# Nanobody design review: a DUF952 domain-containing protein

The target is a DUF952 domain-containing protein from Halobacteria.

Target sequence: MAYIAHILAPADWETFEQTEEYRPASLDEQGFVHCSKLGQIVVVADVAHAHRDEWVLLLLDESRLEAPVRYETNEDGGSSFPHVYGPLTLDAVVDSFDFERDQTGFRLPEGLLNYESVR

Starting nanobody, numbered sequentially along the chain: QVQLVESGGGLVQVGGSLRLSCVVSGSIFDNALLGWYRQAPGKRREMVADIGLNVFPDYAGSVKGRFTISRDNAKKTSYLQMNNVKPEDTGVYYCRLIRRDSYWGQGTQVTVSS

Backbone model:
């Protein structure tokens, strides 16, 4: 069982919960949803999510996603990142966490540490 | 300002074990993704393992079950325990620290002999 993560704005999570489907701009623009391996969450947040202090972190079960997941790298020999080639669906969401940045940076939610990735 | 120094490479027999170390100097070790990569002659550098916050290791399929990545945050050190080594494990092993920027060590040679 492989867990992957996605970071989104709280308002987008509210919409996702109501519609049961999530189609971020990257899906239209690049063809996939950006996700991360669990060890990559803080690095991704520091690079791409530092412009706001309040986010939601979704924990996803890769096996429940209907869309293909490809592990792709931005550079030769670099770390790969999971890209989901289709919308996220609510039944793939295992857990959600408040994910906040303070003066010392982003910290992993305490409850996330209870999960193990078998990748 | 950030320096990564690998050690522990050398000659090892097929089926043997070797432990690589990477000491990180500088202020950015915490919350960083730590990795080990390798490059065999004539091949591209490839990821072997990485680990965030000691809890979430990830491995290349070719080494899973044989290699273990770990970190000691007090010593600012990353480790790669290589067990049951194979000839295809031969190459230069680089440690990598990833935060906003990526930092590489200079590499340590591992040679697996029969």

All structures and outcomes here are computed predictions, untested by experiment.

## Round 1: valine in place of Leu53, isoleucine in place of Arg100

Of the starting nanobody and this variant, the better predicted binder is the variant. In CDR2, Leu53 rests against target Leu108, whereas the shorter valine meets Val42 on a target helix. In CDR3, Arg100 only grazes target Val47, and isoleucine grazes Asp46 and Val47. Binder Asp58 also gains packing against target Lys37. Neither substitution can be credited alone, and both enter the working design.

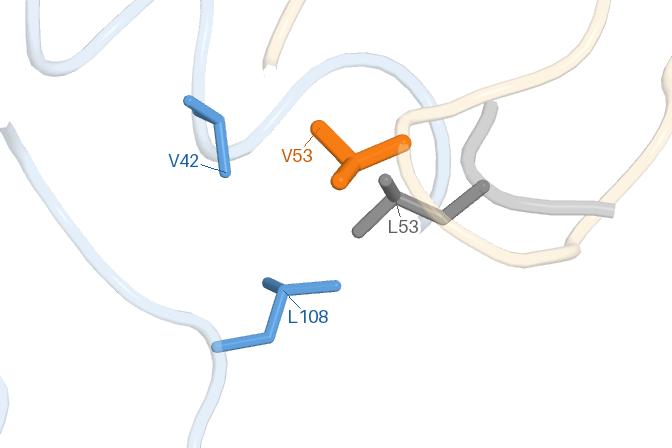
Valine (orange) in place of binder Leu53 (gray), with target Val42 and Leu108 (blue). Only one of the repeated predictions is pictured each time, with dashes for its possible hydrogen bonds; only those that persist from model to model count as bonds in the text.

## Round 2: tryptophan in place of Pro57, valine in place of Ile98

Together, these substitutions decrease predicted affinity and are dropped. Pro57 in CDR2 lightly touches target Arg119, and Ile98 in CDR3 brushes target Val43. The variant cannot be placed reliably on the target, and such marginal contacts do not explain the loss.

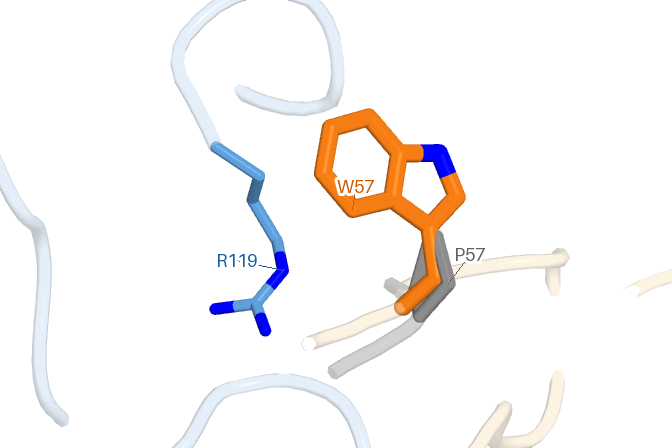
Tryptophan in place of binder Pro57, with target Arg119.

## Round 3: glycine in place of Asn31, alanine in place of Gly52

In this double mutant, predicted binding is greatly diminished, so the working design stands. Asn31 in CDR1 hydrogen-bonds to the backbone of target Thr104, and Gly52 in CDR2 just reaches target Gly39. No dependable pose emerges for the variant. Losing the amide's bond or adding a methyl group in a tight space could be responsible.

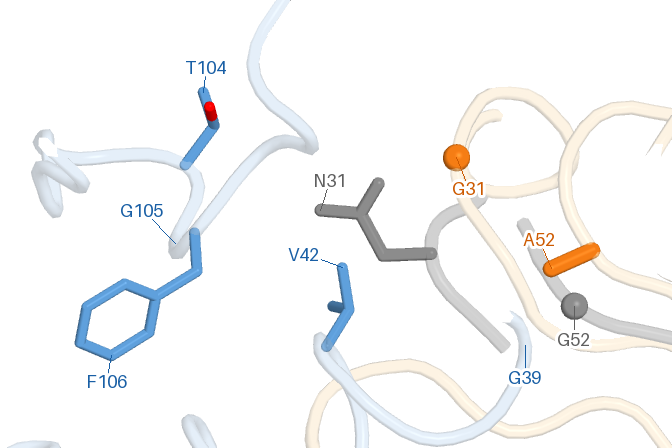
Glycine and alanine in place of binder Asn31 and Gly52, with target Gly39, Val42 and Thr104.

## Round 4: phenylalanine in place of Leu33, tryptophan in place of Asn54

This variant is expected to bind far more loosely than the working design and is set aside. Leu33 in CDR1 skims target Gly39 and Val43, while Asn54 in CDR2 skims target Leu108. The aromatic rings may be too bulky here, though the variant's placement is too uncertain to show it.

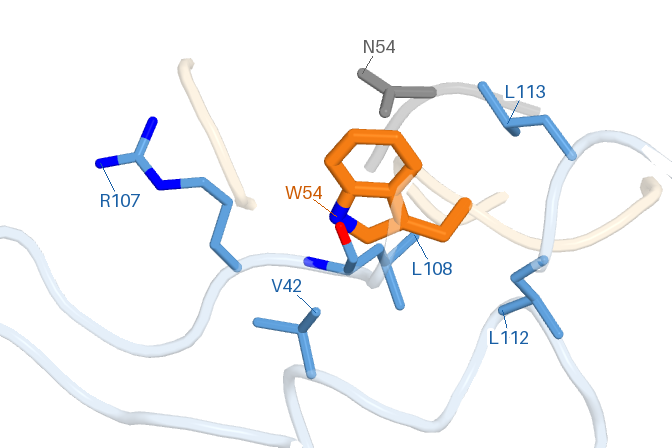
Tryptophan in place of binder Asn54, laid onto the earlier pose, with target Val42, Leu108 and Leu113.

## Round 5: phenylalanine in place of both Leu33 and Ile100

Between this variant and the working design, the predictions strongly favor the working design, which stays. Binder Leu33 lightly contacts target Gly39 and Val43, as Ile100 does Asp46 and Val47; the new rings have no trustworthy placement. Another loss involving Phe33 suggests limited room against this helix, without isolating that substitution.

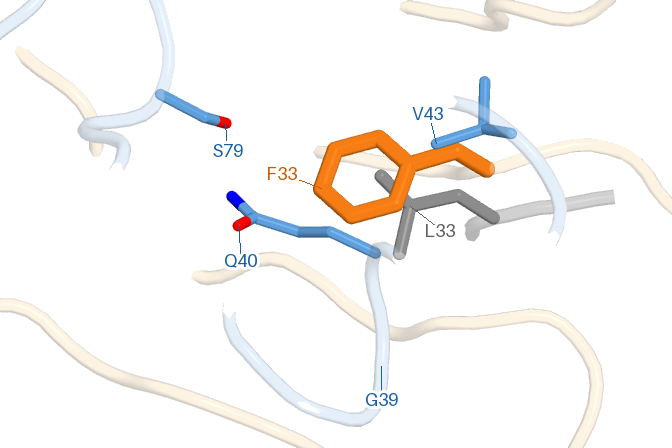
Phenylalanine in place of binder Leu33, with target Gly39, Gln40, Val43 and Ser79.

## Round 6: glutamate in place of both Arg96 and Ile98

These CDR3 substitutions increase predicted affinity, and both are kept. Position 96 gives up a salt bridge to target Glu75 for light contact with Gly78 and Ser79. Position 98 goes from brushing target Val43 to hydrogen-bonding with the backbone and side chain of Ser79. A carboxylate plausibly suits this loop because it accepts bonds from both amide and hydroxyl groups.

Elsewhere, binder Asp50 trades its hydrogen bond to target Ser79 for a salt bridge to Lys37. Binder Asp58 gains a bridge to target Arg119, and binder Tyr37 bonds to the backbone of target Gly78.

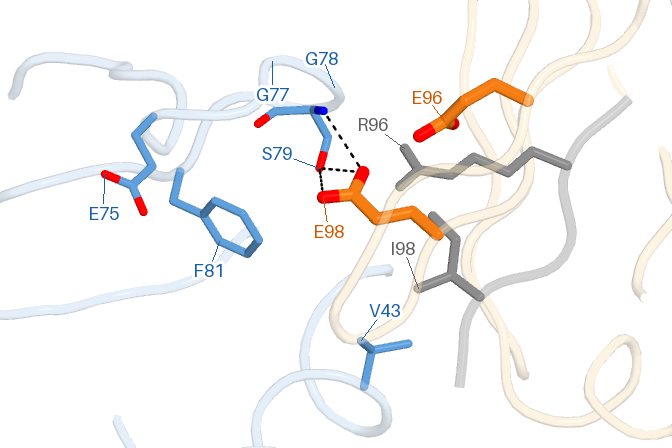
Glutamates in place of binder Arg96 and Ile98, with target Val43, Glu75, Gly78 and Ser79.

## Round 7: alanine in place of Gly52, leucine in place of Phe56

With this CDR2 pair, modelled binding is sharply diminished, and neither is kept. Ala52 packs against target Gly39, which glycine only grazes, and the pose shifts. Phe56 covers a hydrophobic patch of target Leu38, Gly39, Leu108, Leu112 and Leu113; leucine instead lies against Glu116 and makes a backbone hydrogen bond to it. Leaving the patch is probably costly, but either substitution could cause that.

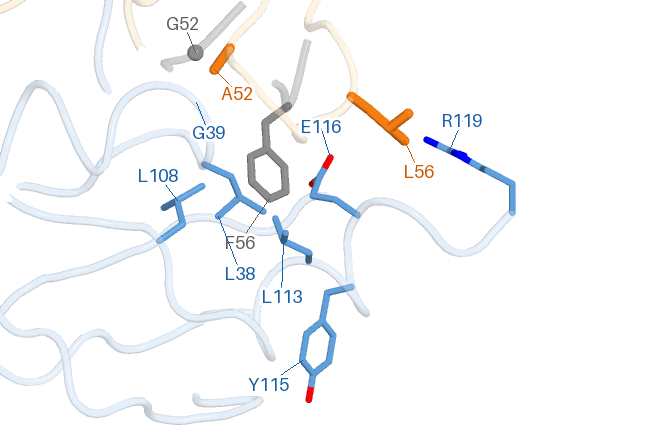
Alanine and leucine in place of binder Gly52 and Phe56, with target Leu38, Gly39, Leu113 and Glu116.

## Round 8: aspartate in place of Ile100

The Asp100 variant is predicted to bind more tightly and becomes the working design. Both isoleucine and aspartate pack against target Val47, so the contacts do not explain the gain. This CDR3 position apparently does not need a hydrophobic side chain.

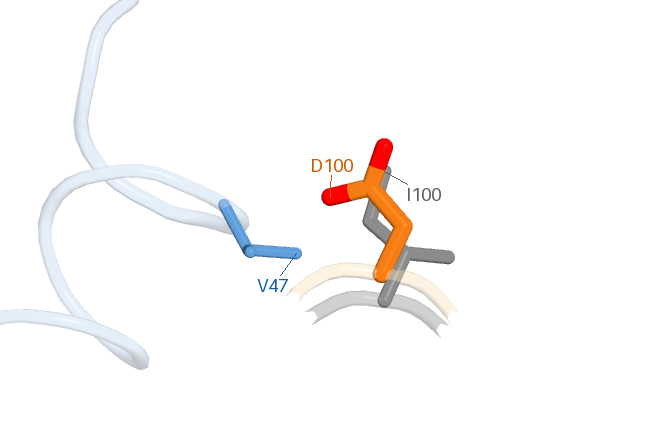
Aspartate in place of binder Ile100, with target Val47.

## Round 9: arginine in place of Leu33, serine in place of Asp101

Of this variant and the working design, the latter remains by far the better predicted binder. Binder Leu33 now rests on target Gln40, and Asp101 in CDR3 sits near the like-charged target Asp76. Serine should ease that repulsion, which casts suspicion on the long, charged arginine, but there is no reliable pose to confirm it.

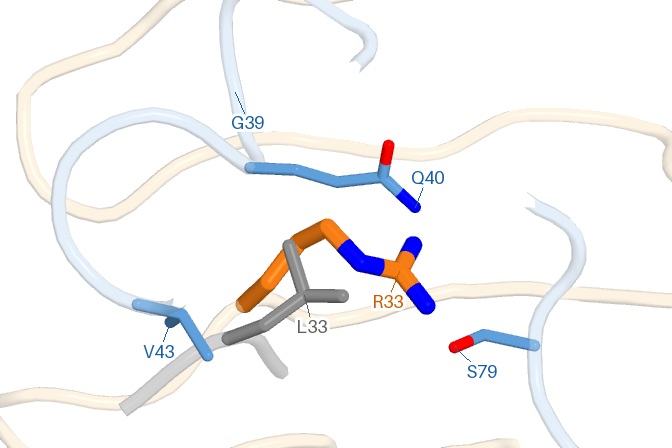
Arginine in place of binder Leu33, with target Gly39, Gln40, Val43 and Ser79.

## Round 10: arginine in place of Glu96

Restoring arginine greatly decreases predicted affinity, so Glu96 stays. Where glutamate only skims target Gly78 and Ser79, arginine forms a salt bridge to Glu75 and a hydrogen bond to Ser79. Binder Arg44 also gains a bridge to target Asp76. However, binder Glu98 loses its bond to the target's Ser79 backbone, suggesting that its hold on this loop matters more than added salt bridges.

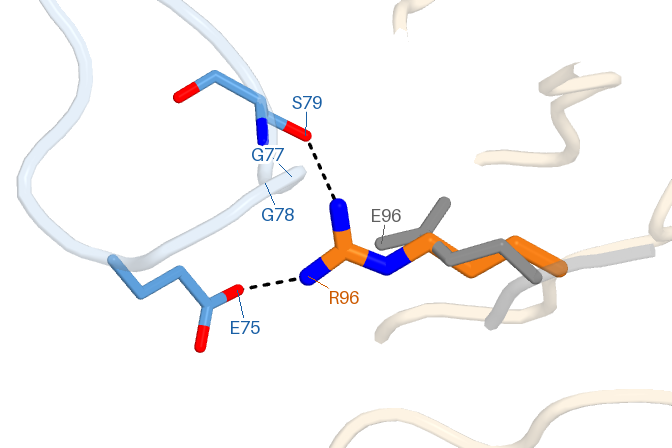
Arginine in place of binder Glu96, with target Glu75, Gly77, Gly78 and Ser79.

## Round 11: glycine in place of Arg99

In the Gly99 mutant, predicted binding is diminished, and arginine is retained. This CDR3 arginine lies against target Val43 and forms a salt bridge with Asp46, matching both the nonpolar and acidic parts of the helix. Glycine merely brushes Val43 and Val47. Binder Glu98 also loses its bond to the target's Ser79 backbone, and new packing of binder Asn31 on target Val42 apparently cannot compensate.

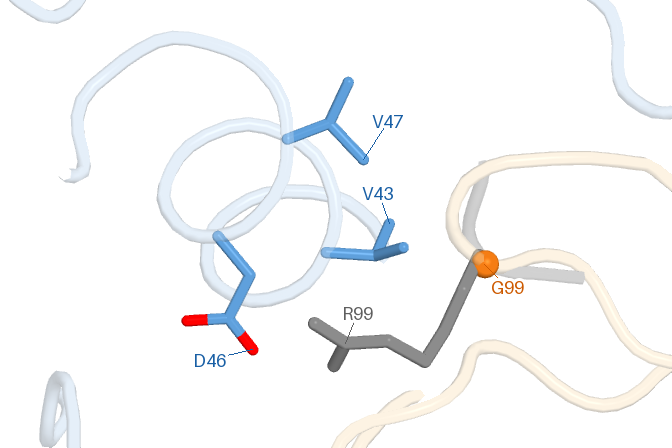
Glycine in place of binder Arg99, with target Val43, Asp46 and Val47.

## Round 12: tyrosine in place of Asp58

The Tyr58 variant is expected to bind more loosely and is dropped. Asp58 in CDR2 forms salt bridges with target Lys37 and Arg119, whereas tyrosine simply leans on Lys37. A negative charge seems to serve these basic residues better than a neutral ring.

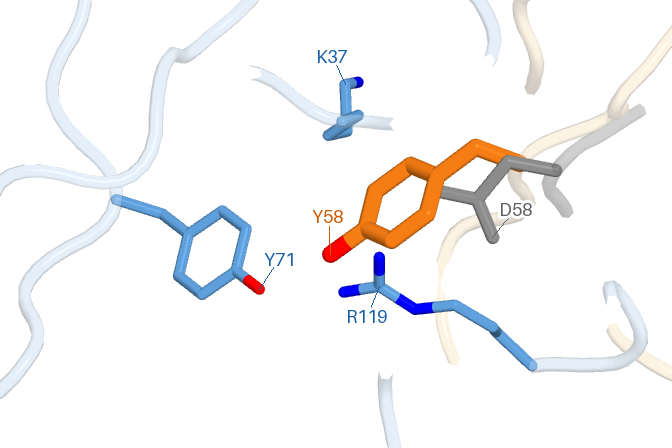
Tyrosine in place of binder Asp58, with target Lys37, Tyr71 and Arg119.

## Round 13: leucine in place of Gly52, tyrosine in place of Phe56

Compared with this variant, the working design is much the better predicted binder and is retained. Binder Gly52 sits by target Gly39, while Phe56 covers the target's leucine patch and Glu116. The variant has no convincing pose. Crowding by leucine or burial of tyrosine's hydroxyl could each contribute.

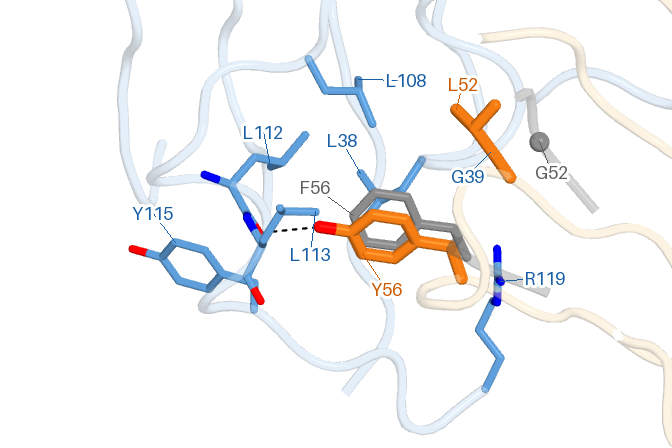
Leucine and tyrosine in place of binder Gly52 and Phe56, with target Leu38, Gly39, Leu108 and Leu113.

## Round 14: threonine in place of Pro57

This substitution leaves predicted affinity essentially unaltered. Neither side chain holds a lasting contact with the target, consistent with a position that contributes little directly. Proline stays.

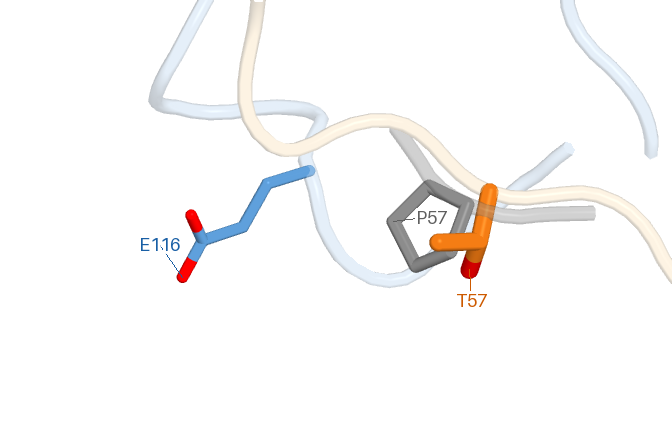
Threonine in place of binder Pro57, with target Glu116.

## Round 15: glycine in place of both Asn54 and Val55

In this CDR2 mutant, predicted binding is greatly enhanced, and both glycines are carried forward. Asn54 has no persistent contact, while Gly54 grazes target Leu108 and Leu113. Val55 brushes target Gly39, Leu113 and Glu116, while Gly55 reaches only Gly39. Binder Phe56 loses its packing against target Leu108. The contacts do not explain the gain; the glycines may let the loop adopt a less strained shape.

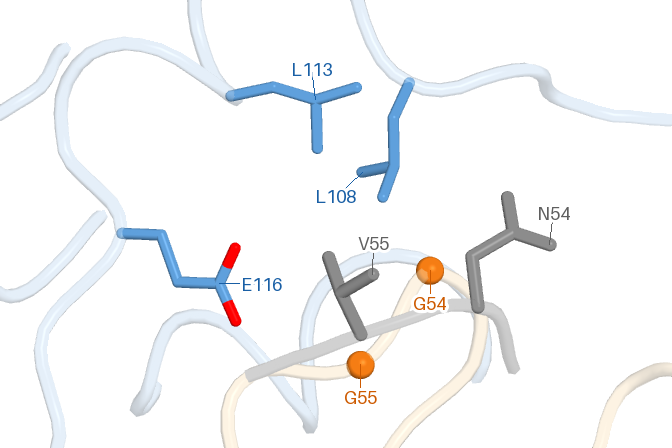
Glycines in place of binder Asn54 and Val55, with target Leu108, Leu113 and Glu116.

## Round 16: tyrosine in place of Gly52, tryptophan in place of Phe56

This variant is predicted to bind far more loosely and is discarded. Tyr52 packs against target Gly39 and Leu108, beyond glycine's light touch on Gly39. Trp56 still covers the leucine patch and adds a hydrogen bond to the backbone of target Tyr115.

The pose shifts, however. Although binder Asn31, Leu33 and Tyr37 gain contacts, Val53 loses its packing on target Val42, Arg99 its packing on target Asp46, and Glu98 its bond to the target's Ser79 backbone. The added bulk seems to cost the wider fit.

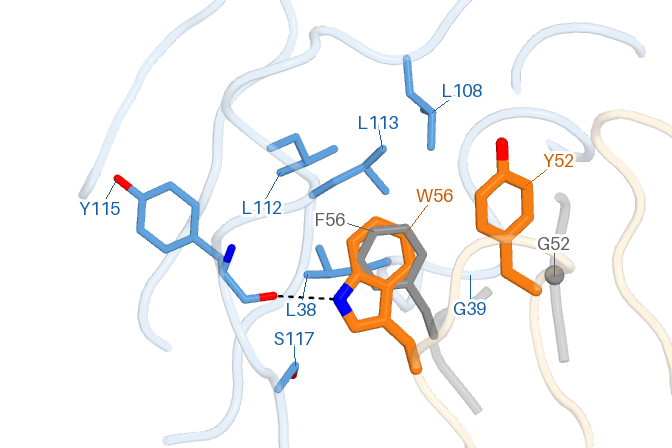
Tyrosine and tryptophan in place of binder Gly52 and Phe56, with target Gly39, Leu108, Leu113 and Tyr115.

## Round 17: tyrosine in place of Gly52, isoleucine in place of Phe56

Of this variant and the working design, the far better predicted binder is the working design, which stands. The variant's placement is unresolved. Tyrosine may crowd target Gly39 where glycine fits, and branched isoleucine may cover the leucine patch less well than a flat ring.

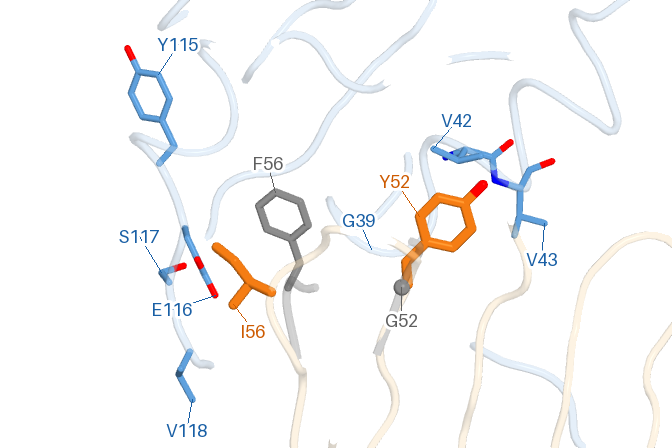
Tyrosine and isoleucine in place of binder Gly52 and Phe56, laid onto the earlier pose, with target Gly39, Val42 and Glu116.

## Round 18: glutamine in place of Glu98

Glutamine here decreases predicted affinity, so glutamate stays. Glu98 packs against target Ser79 and bonds to its backbone and side chain. Glutamine keeps only the side-chain bond, although binder Tyr37 gains a bond to the same serine. Since glutamine is similar in size, the carboxylate itself appears to matter.

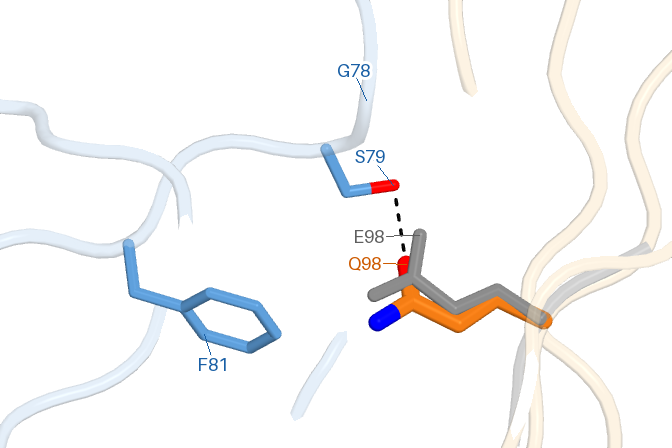
Glutamine in place of binder Glu98, with target Gly78, Ser79 and Phe81.

## The resulting design and what the target wants

The best design comes from round 15 and is predicted to bind far better than the start. It carries Val53, Gly54, Gly55, Glu96, Glu98 and Asp100.

Final sequence: QVQLVESGGGLVQVGGSLRLSCVVSGSIFDNALLGWYRQAPGKRREMVADIGVGGFPDYAGSVKGRFTISRDNAKKTSYLQMNNVKPEDTGVYYCELERDDSYWGQGTQVTVSS

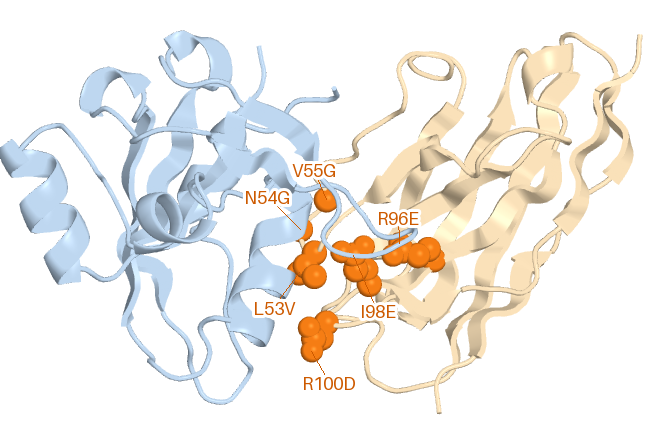
The final complex, with the target pale blue, the binder pale orange and side chains that differ from the start as orange spheres.

In CDR2, the predictions favor hydrophobic packing flanked by acids. Phe56 covers target Leu38, Gly39, Leu112, Leu113 and Glu116, Val53 meets target Val42, and Tyr59 rests on target Val118. Binder Asp50 and Asp58 pair with target Lys37, and Asp58 also with Arg119. Glycines at binder positions 54 and 55 are favored as a pair.

In CDR3, they favor a carboxylate at 98 for target Ser79, arginine at 99 for target Asp46, and acidic residues at 96 and 100. Framework Tyr37 and Lys64 add hydrogen bonds to the backbones of target Ser79 and Arg119, respectively.

The predictions argue against arginine at binder position 96 and against removing the charges at 58, 98 or 99. Enlarging Gly52, replacing Phe56 or putting a bulkier residue at Leu33 always accompanies a large predicted loss, though none of these is tried alone. Added contacts appear to be a poor trade when they loosen the hold of binder Glu98 on target Ser79.